Interviewer: The target is a cupredoxin domain-containing protein from Haloferacales.

Target sequence: MVETTTVTMKNSQYSPRNITVDAGSTVTWTNEDSSEHTVTNASDDWKKDVEVGGDESTSHTFTQSGVYDVYCRYHGSADSLSGMSMKIAVGNTSINDPLGGSGGGGGSGGY

Starting nanobody, numbered sequentially: QVQLQESGGGLVQSGGSLRLSCAASRNIDIFTRMGWYRQAPGNQRELVASITIRGRAHYVDSVKGRFTISRDIAENTVYLQMNSLNPEDTAVYYCKGVVNTPDGSEYYWGKGTQVTVSS

Predicted complex (target, then binder):
Amino acid sequence: MVETTTVTMKNSQYSPRNITVDAGSTVTWTNEDSSEHTVTNASDDWKKDVEVGGDESTSHTFTQSGVYDVYCRYHGSADSLSGMSMKIAVGNTSINDPLGGSGGGGGSGGY
Amino acid sequence: QVQLQESGGGLVQSGGSLRLSCAASRNIDIFTRMGWYRQAPGNQRELVASITIRGRAHYVDSVKGRFTISRDIAENTVYLQMNSLNPEDTAVYYCKGVVNTPDGSEYYWGKGTQVTVSS
């Protein structure tokens, strides 16, 4: 778990993969790859689907406590949260099932 | 509503050059990003080069050093200069514009222009 509001997209990964923020925080994703990535909701409790090109950024302000799932439509999967994906814990919540490694880990792993 | 129209494709011998143009029906400064994509038969459409609203260009490795993306805001046009062409560059080339909002993206595509590189 990393307490931060800044996320880097590089080598088709979000870094860090598991973050924690206070409620009301604005999280910013910045793409350091030349190829496009998306910041797309993988859980139904929020809405975002933005394509982020090289050197571009996008942000979201999380006002309600909870765990929010994120994936890239090009390099990850919402169903298994595999590949290019991440989790965001907002407020006094915990990530029960944090994502390990740098993604792409076979899809069905637990931790 | 924005329309994008590509031109400048054609048949060229290996080692040759072509310049593609993408004319927009409105000011291109509305786009967060514009880019060129290509699709060979049987393949998925893939990024070739992009240029951001600030004018920074990005290229895939297979075209670095050979292709240059540029834009002319006054003419509402994006260009792709393609040098040192080889048969693997044969594809339909598409222009794309992206308009980003805080929670979504809108995509605009041209109809494509054929580039054929003979050996």

Designer: All the structures and binding effects discussed here are computed, not measured.

Interviewer: The first mutant combines T32->D in the binder's CDR1 with G104->L and S105->A in CDR3. What happens?

Designer: T32 grazes target E56, and G104 grazes target D49 and V50. S105 hydrogen-bonds to the backbones of target D49 and E51. The mutant ranks far worse than the start. It has no reliable pose, so the loss can't be traced to any one edit.

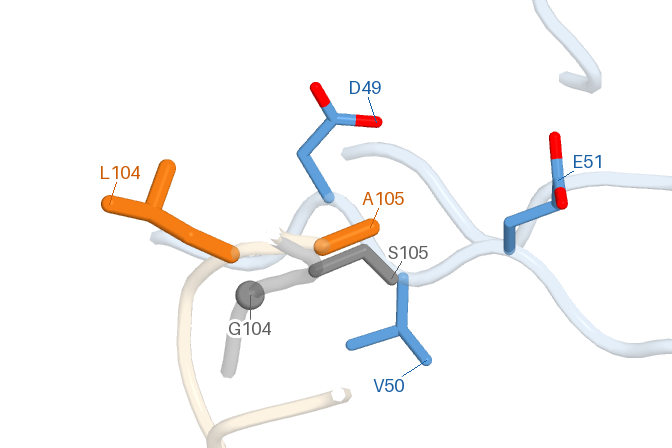
S105->A and G104->L are overlaid on the earlier pose near target D49, V50 and E51, with old side chains gray, new ones orange and target residues blue. These views use one predicted model apiece and draw its polar contacts as dashes; only those that persist from model to model count as bonds in the text.

Interviewer: What about R33->Y in CDR1?

Designer: R33 lies against target G53 and forms salt bridges with target E51 and E56. The predicted effect is strongly negative, and no convincing complex emerges. A neutral ring probably can't replace a positive charge between those carboxylates.

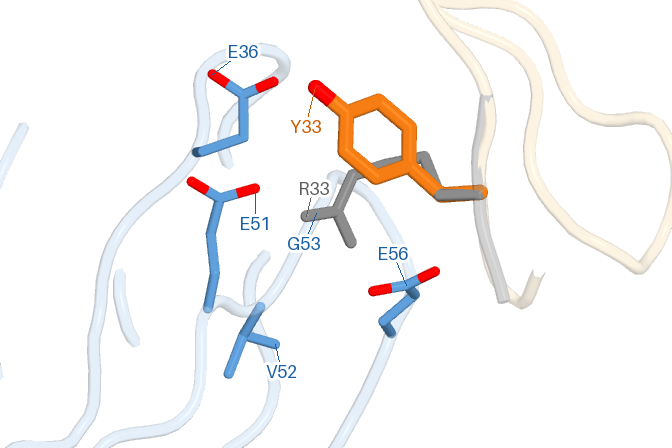
R33->Y is overlaid on the earlier pose near target E36, E51, G53 and E56.

Interviewer: How does Y59->F in CDR2 fare with G104->L?

Designer: Y59 only brushes target S34, as G104 does target D49 and V50. This mutant is a better predicted binder and becomes the incumbent, the design that further edits build on. The new residues keep those faint contacts. Elsewhere, binder Y37 and W109 now rest against target Y111, while binder N100 stops packing against target V50. The local contacts don't explain the gain, and neither edit can claim it alone.

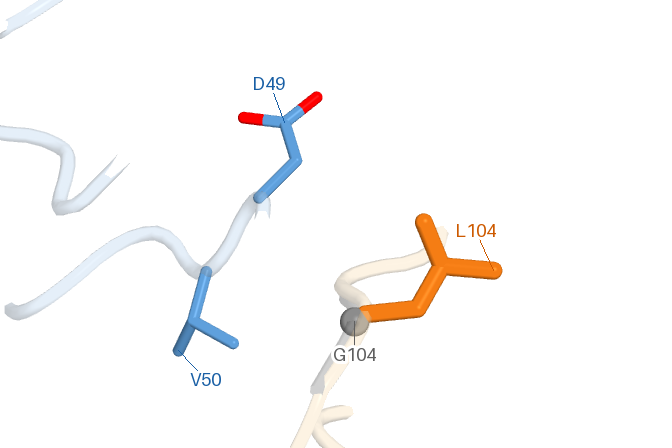
G104->L is shown beside target D49 and V50.

Interviewer: And R56->D in CDR2 with V98->E in CDR3?

Designer: In the incumbent, R56 forms a salt bridge with target D55, and V98 skims target E51. The pair ranks far worse, with no dependable pose. Both edits put negative charge near acidic target residues, so repulsion is a plausible cause.

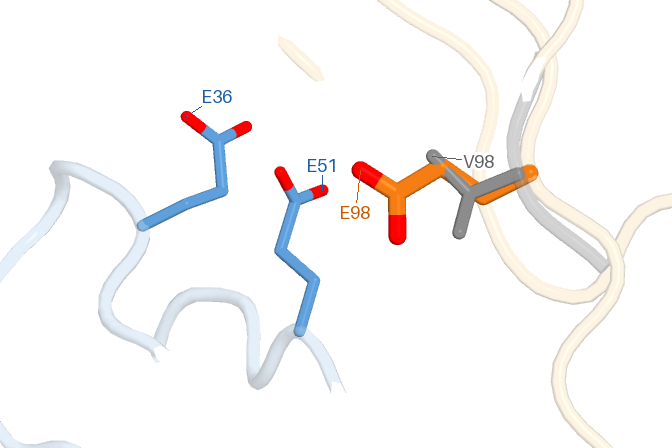
V98->E is overlaid on the earlier pose near target E36 and E51.

Interviewer: What does R33->S do?

Designer: R33 now pairs with target E36 as well as E51 and E56. Serine makes a much poorer predicted binder, whose placement is unresolved. It presumably lacks both the reach and the charge for this cluster of glutamates.

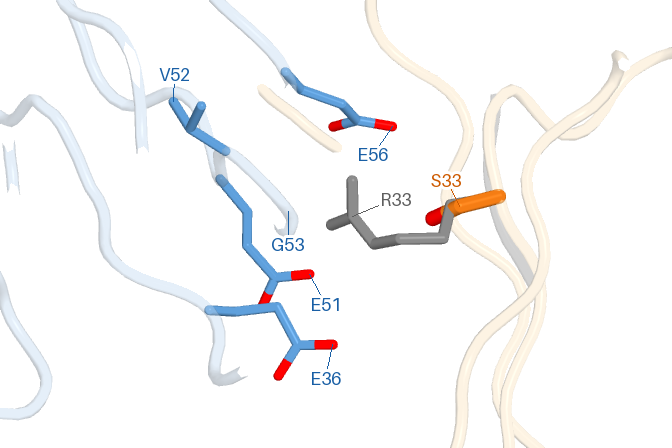
R33->S is overlaid on the earlier pose among target E36, E51 and E56.

Interviewer: Suppose F59->Y comes with P102->K and Y107->K in CDR3?

Designer: F59 brushes target S34, and the backbone of P102 hydrogen-bonds to target K48. Y107 leans on target E51 and hydrogen-bonds to target R73. The predicted effect is large and negative. Y59 and K102 keep the old contacts, but K107 puts a positive charge near target R73. Binder Y37 and L47 also lose their packing against target Y111 and E36, respectively. Repulsion at 107 is the likeliest culprit, since even an acidic surface can have a positive spot.

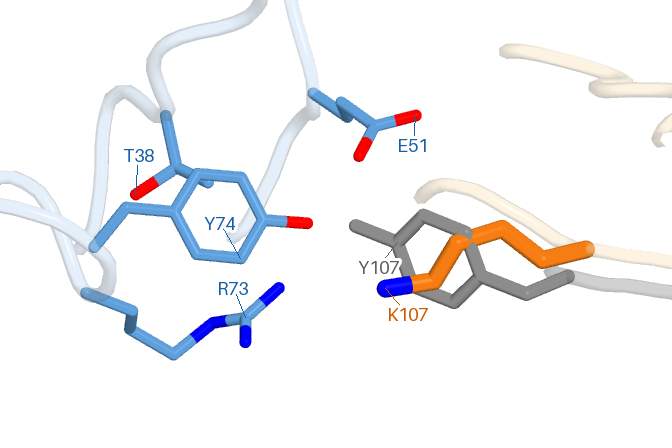
Y107->K is shown with target T38, E51, R73 and Y74.

Interviewer: How about D103->R with S105->Q, both in CDR3?

Designer: Both old residues pair backbone to backbone with target D49, and S105 also bonds to the backbone of target E51. This mutant ranks far worse and can't be placed with confidence. Longer side chains may disturb the close fit along that target strand, though either edit could be responsible.

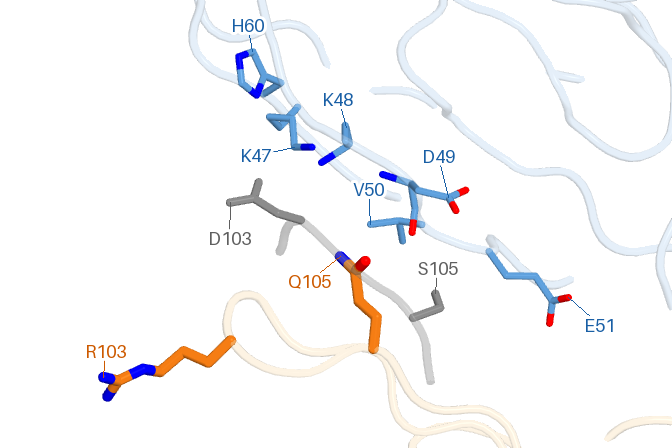
S105->Q and D103->R are overlaid on the earlier pose near target K48, D49, V50 and E51.

Interviewer: What comes of F59->N, together with N100->R and Y107->V in CDR3?

Designer: F59 grazes target S34, N100 hydrogen-bonds to the backbone of target E51, and Y107 contacts target E51 and R73. The result is a far poorer predicted binder. R100 does pack against target V50, form a salt bridge with target E56 and bond to the backbone of target S57, and other salt bridges appear. But N59 has no stable contact, V107 only skims target E51, and binder L47 and H58 lose target E36 and G54, respectively. The new charge pairs apparently can't offset the losses.

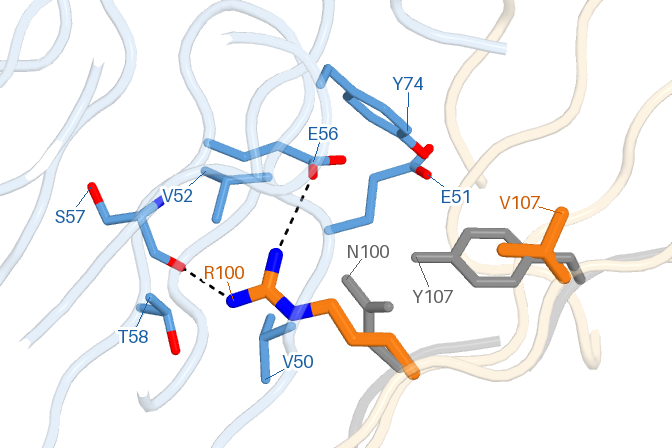
N100->R and Y107->V are shown with target V50, E51, E56 and S57.

Interviewer: And P102->M with L104->S?

Designer: P102 bonds through its backbone to target K48, while L104 lightly touches target D49 and V50. The mutant ranks about the same, so the incumbent stays. M102 and S104 preserve those contacts, although binder Y37 and W109 no longer pack against target Y111. The tolerance probably reflects how little either side chain does at the interface.

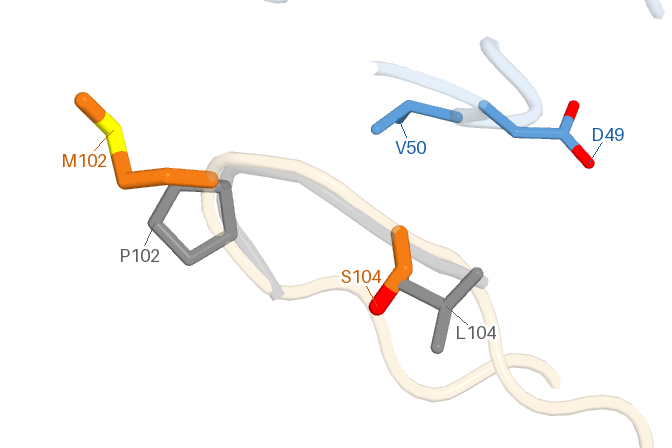
P102->M and L104->S are shown near target D49 and V50.

Interviewer: What about S105->Y alone?

Designer: S105 holds the target strand through the backbones of D49 and E51. The predicted effect is strongly negative, leaving no trustworthy pose. This edit isolates position 105, and it suggests that a small polar residue fits against the strand where a bulky ring cannot.

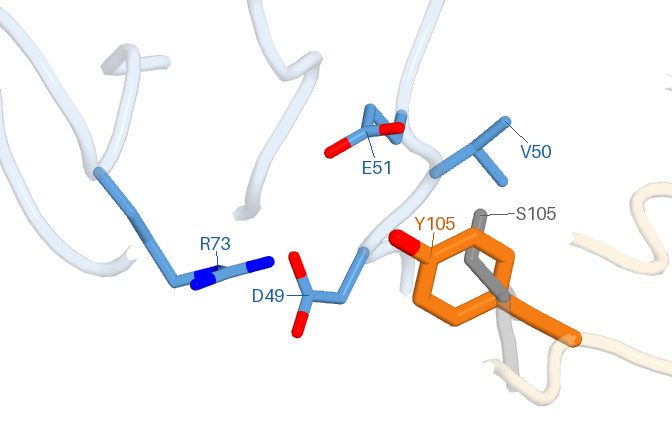
S105->Y is overlaid on the earlier pose near target D49, V50, E51 and R73.

Interviewer: Take R33->K, with S50->I in CDR2 and T101->D in CDR3. How does that compare?

Designer: R33 bridges target E36, E51 and E56. Binder S50 just reaches target E36, and T101 just reaches target V50. The mutant ranks far worse, without a settled pose. Lysine keeps the charge but may not span the glutamates as arginine's broad guanidinium group does. The other edits could also account for the loss.

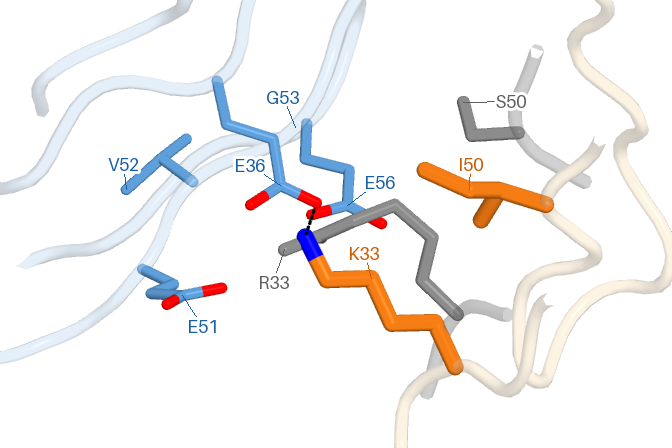
R33->K and S50->I are shown with target E36, E51 and E56.

Interviewer: What happens with L104->P and Y107->W?

Designer: L104 brushes target D49 and V50, and Y107 rests on target E51 while bonding to target R73. Together the edits give a much poorer predicted binder with an uncertain position. Proline may distort the backbone beside binder S105, and tryptophan is larger than tyrosine and lacks its hydroxyl. Either could matter.

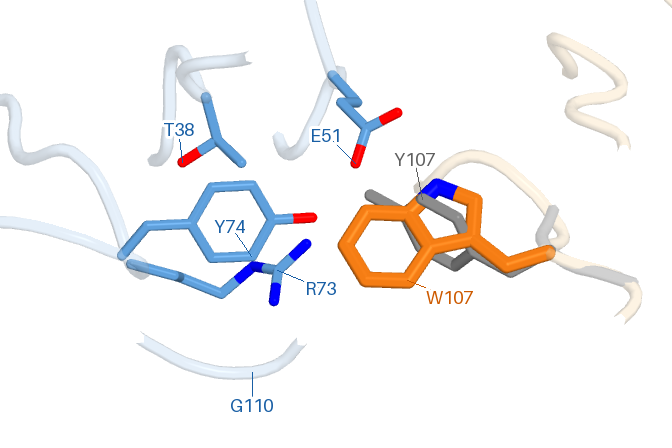
Y107->W is overlaid on the earlier pose near target E51, R73 and Y74.

Interviewer: And T52->N in CDR2?

Designer: T52 makes only glancing contact with target E56. The predicted effect is positive, and this mutant becomes the incumbent. N52 lightly touches target G54 and E56, while binder H58 loses a hydrogen bond to the backbone of target G54. An amide may suit this polar spot, but the contacts offer no clear explanation.

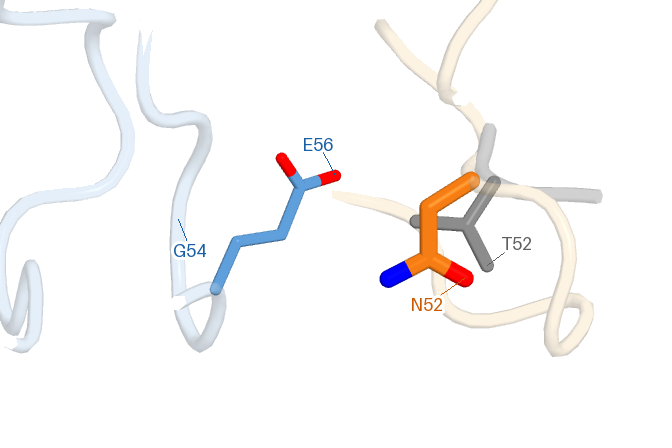
T52->N is shown beside target G54 and E56.

Interviewer: How does S105->N fare with Y107->W?

Designer: S105 bonds to the target backbone at D49 and E51, and Y107 engages target E51 and R73. This one ranks far worse, and no reliable complex is modelled. Both side chains grow, so crowding against the target is a reasonable guess.

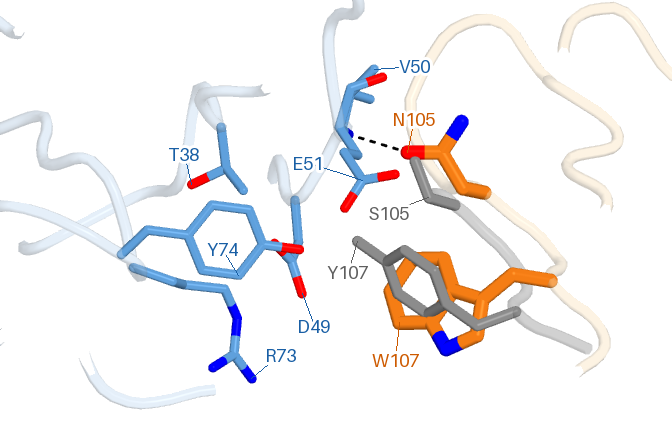
S105->N and Y107->W are shown with target D49, E51, R73 and Y74.

Interviewer: What about N52->D, D103->E and Y107->L?

Designer: N52 skims target G54 and E56, D103 pairs with the backbone of target D49, and Y107 contacts target E51 and R73. The mutant is a poorer predicted binder. E103 keeps the backbone bond, but D52 brings negative charge near target E56, and L107 merely grazes target E51 and Y74. Framework residues Q44 and R45 gain hydrogen bonds to the target's tail, at G110 and Y111. Repulsion and the missing tyrosine contacts probably outweigh that gain.

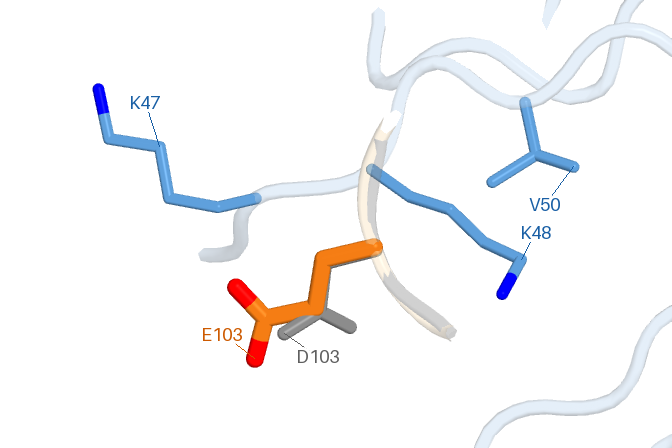
D103->E is shown near target K47, K48 and V50.

Interviewer: Suppose R56->S comes with K96->R and V99->I in CDR3?

Designer: R56 forms a salt bridge with target D55, K96 forms one with target E51, and V99 has no consistent contact. The mutant ranks better, and all three edits enter the incumbent. R96 pairs with both target E36 and E51, and binder N52 gains a hydrogen bond to target E56. S56 only brushes target D55, and I99 still has no regular partner. Arginine's wider reach at 96 is a plausible reason, but the edits aren't tested separately.

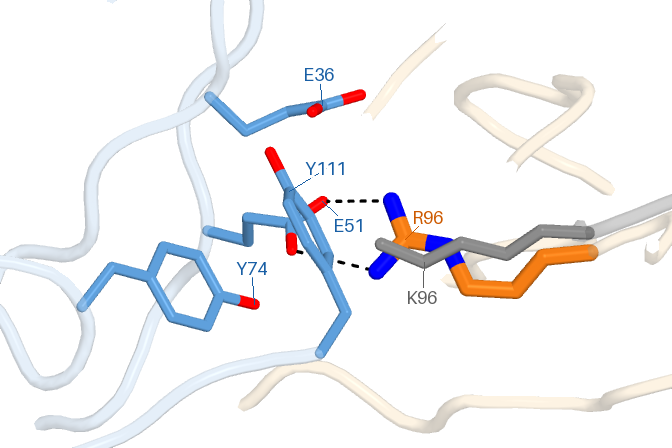
K96->R is shown with target E36, E51, Y74 and Y111.

Interviewer: What does R96->N do?

Designer: R96 bridges target E36 and E51. The predicted effect is large and negative. N96 makes no lasting contact, and its neighbours suffer too: binder R33 loses its salt bridge to target E36, binder Y37 its packing there, and binder N52 its bond to target E56. A long, positive side chain here seems to organize the surrounding network.

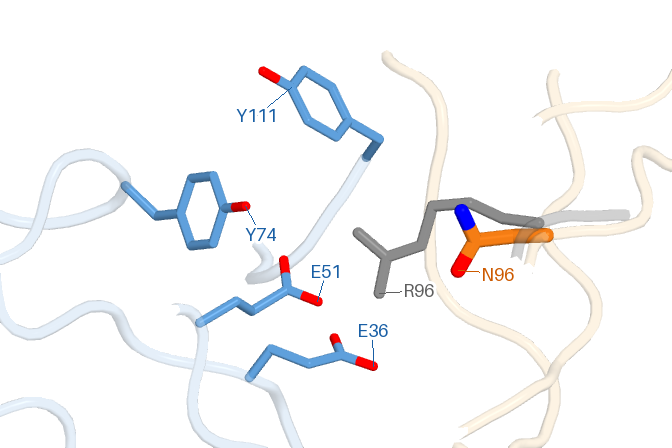
R96->N is shown with target E36, E51, Y74 and Y111.

Interviewer: Which design is best overall?

Designer: It is the incumbent carrying T52->N, R56->S, Y59->F, K96->R, V99->I and G104->L. It ranks far better than the start, and its interface is predicted with confidence.

Final sequence: QVQLQESGGGLVQSGGSLRLSCAASRNIDIFTRMGWYRQAPGNQRELVASINIRGSAHFVDSVKGRFTISRDIAENTVYLQMNSLNPEDTAVYYCRGVINTPDLSEYYWGKGTQVTVSS

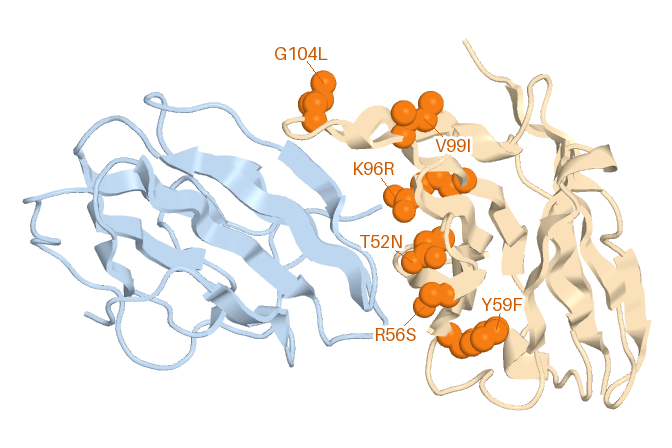
The whole final complex is shown with the target pale blue, the binder pale orange and the side chains that differ from the start as orange spheres.

Interviewer: So what does this target want from a binder?

Designer: The predictions favor long, positive side chains facing target E36, E51 and E56, with arginine at binder positions 33 and 96. They also favor a CDR3 lying along target K48 to E51, held by hydrogen bonds from binder residues 100, 102, 103 and 105. Serine is preferred at 105, whereas 102 and 104 accept some variety. Tyrosine appears best at 107, reaching target E51 and R73, although every replacement there comes with other edits.

Around that core, the modelled interface uses a neutral amide at binder position 52 for target E56, and binder H58 for target S34, G54 and D55. Framework Y37 and L47 cover target E36, while framework Y37, R45 and W109 meet target Y111. The salt bridge from binder position 56 appears dispensable.

The predictions argue against removing the charge at 33 or 96 and against bulk at 105. More tentatively, they disfavor acidic residues facing the target's carboxylates and a positive charge beside target R73.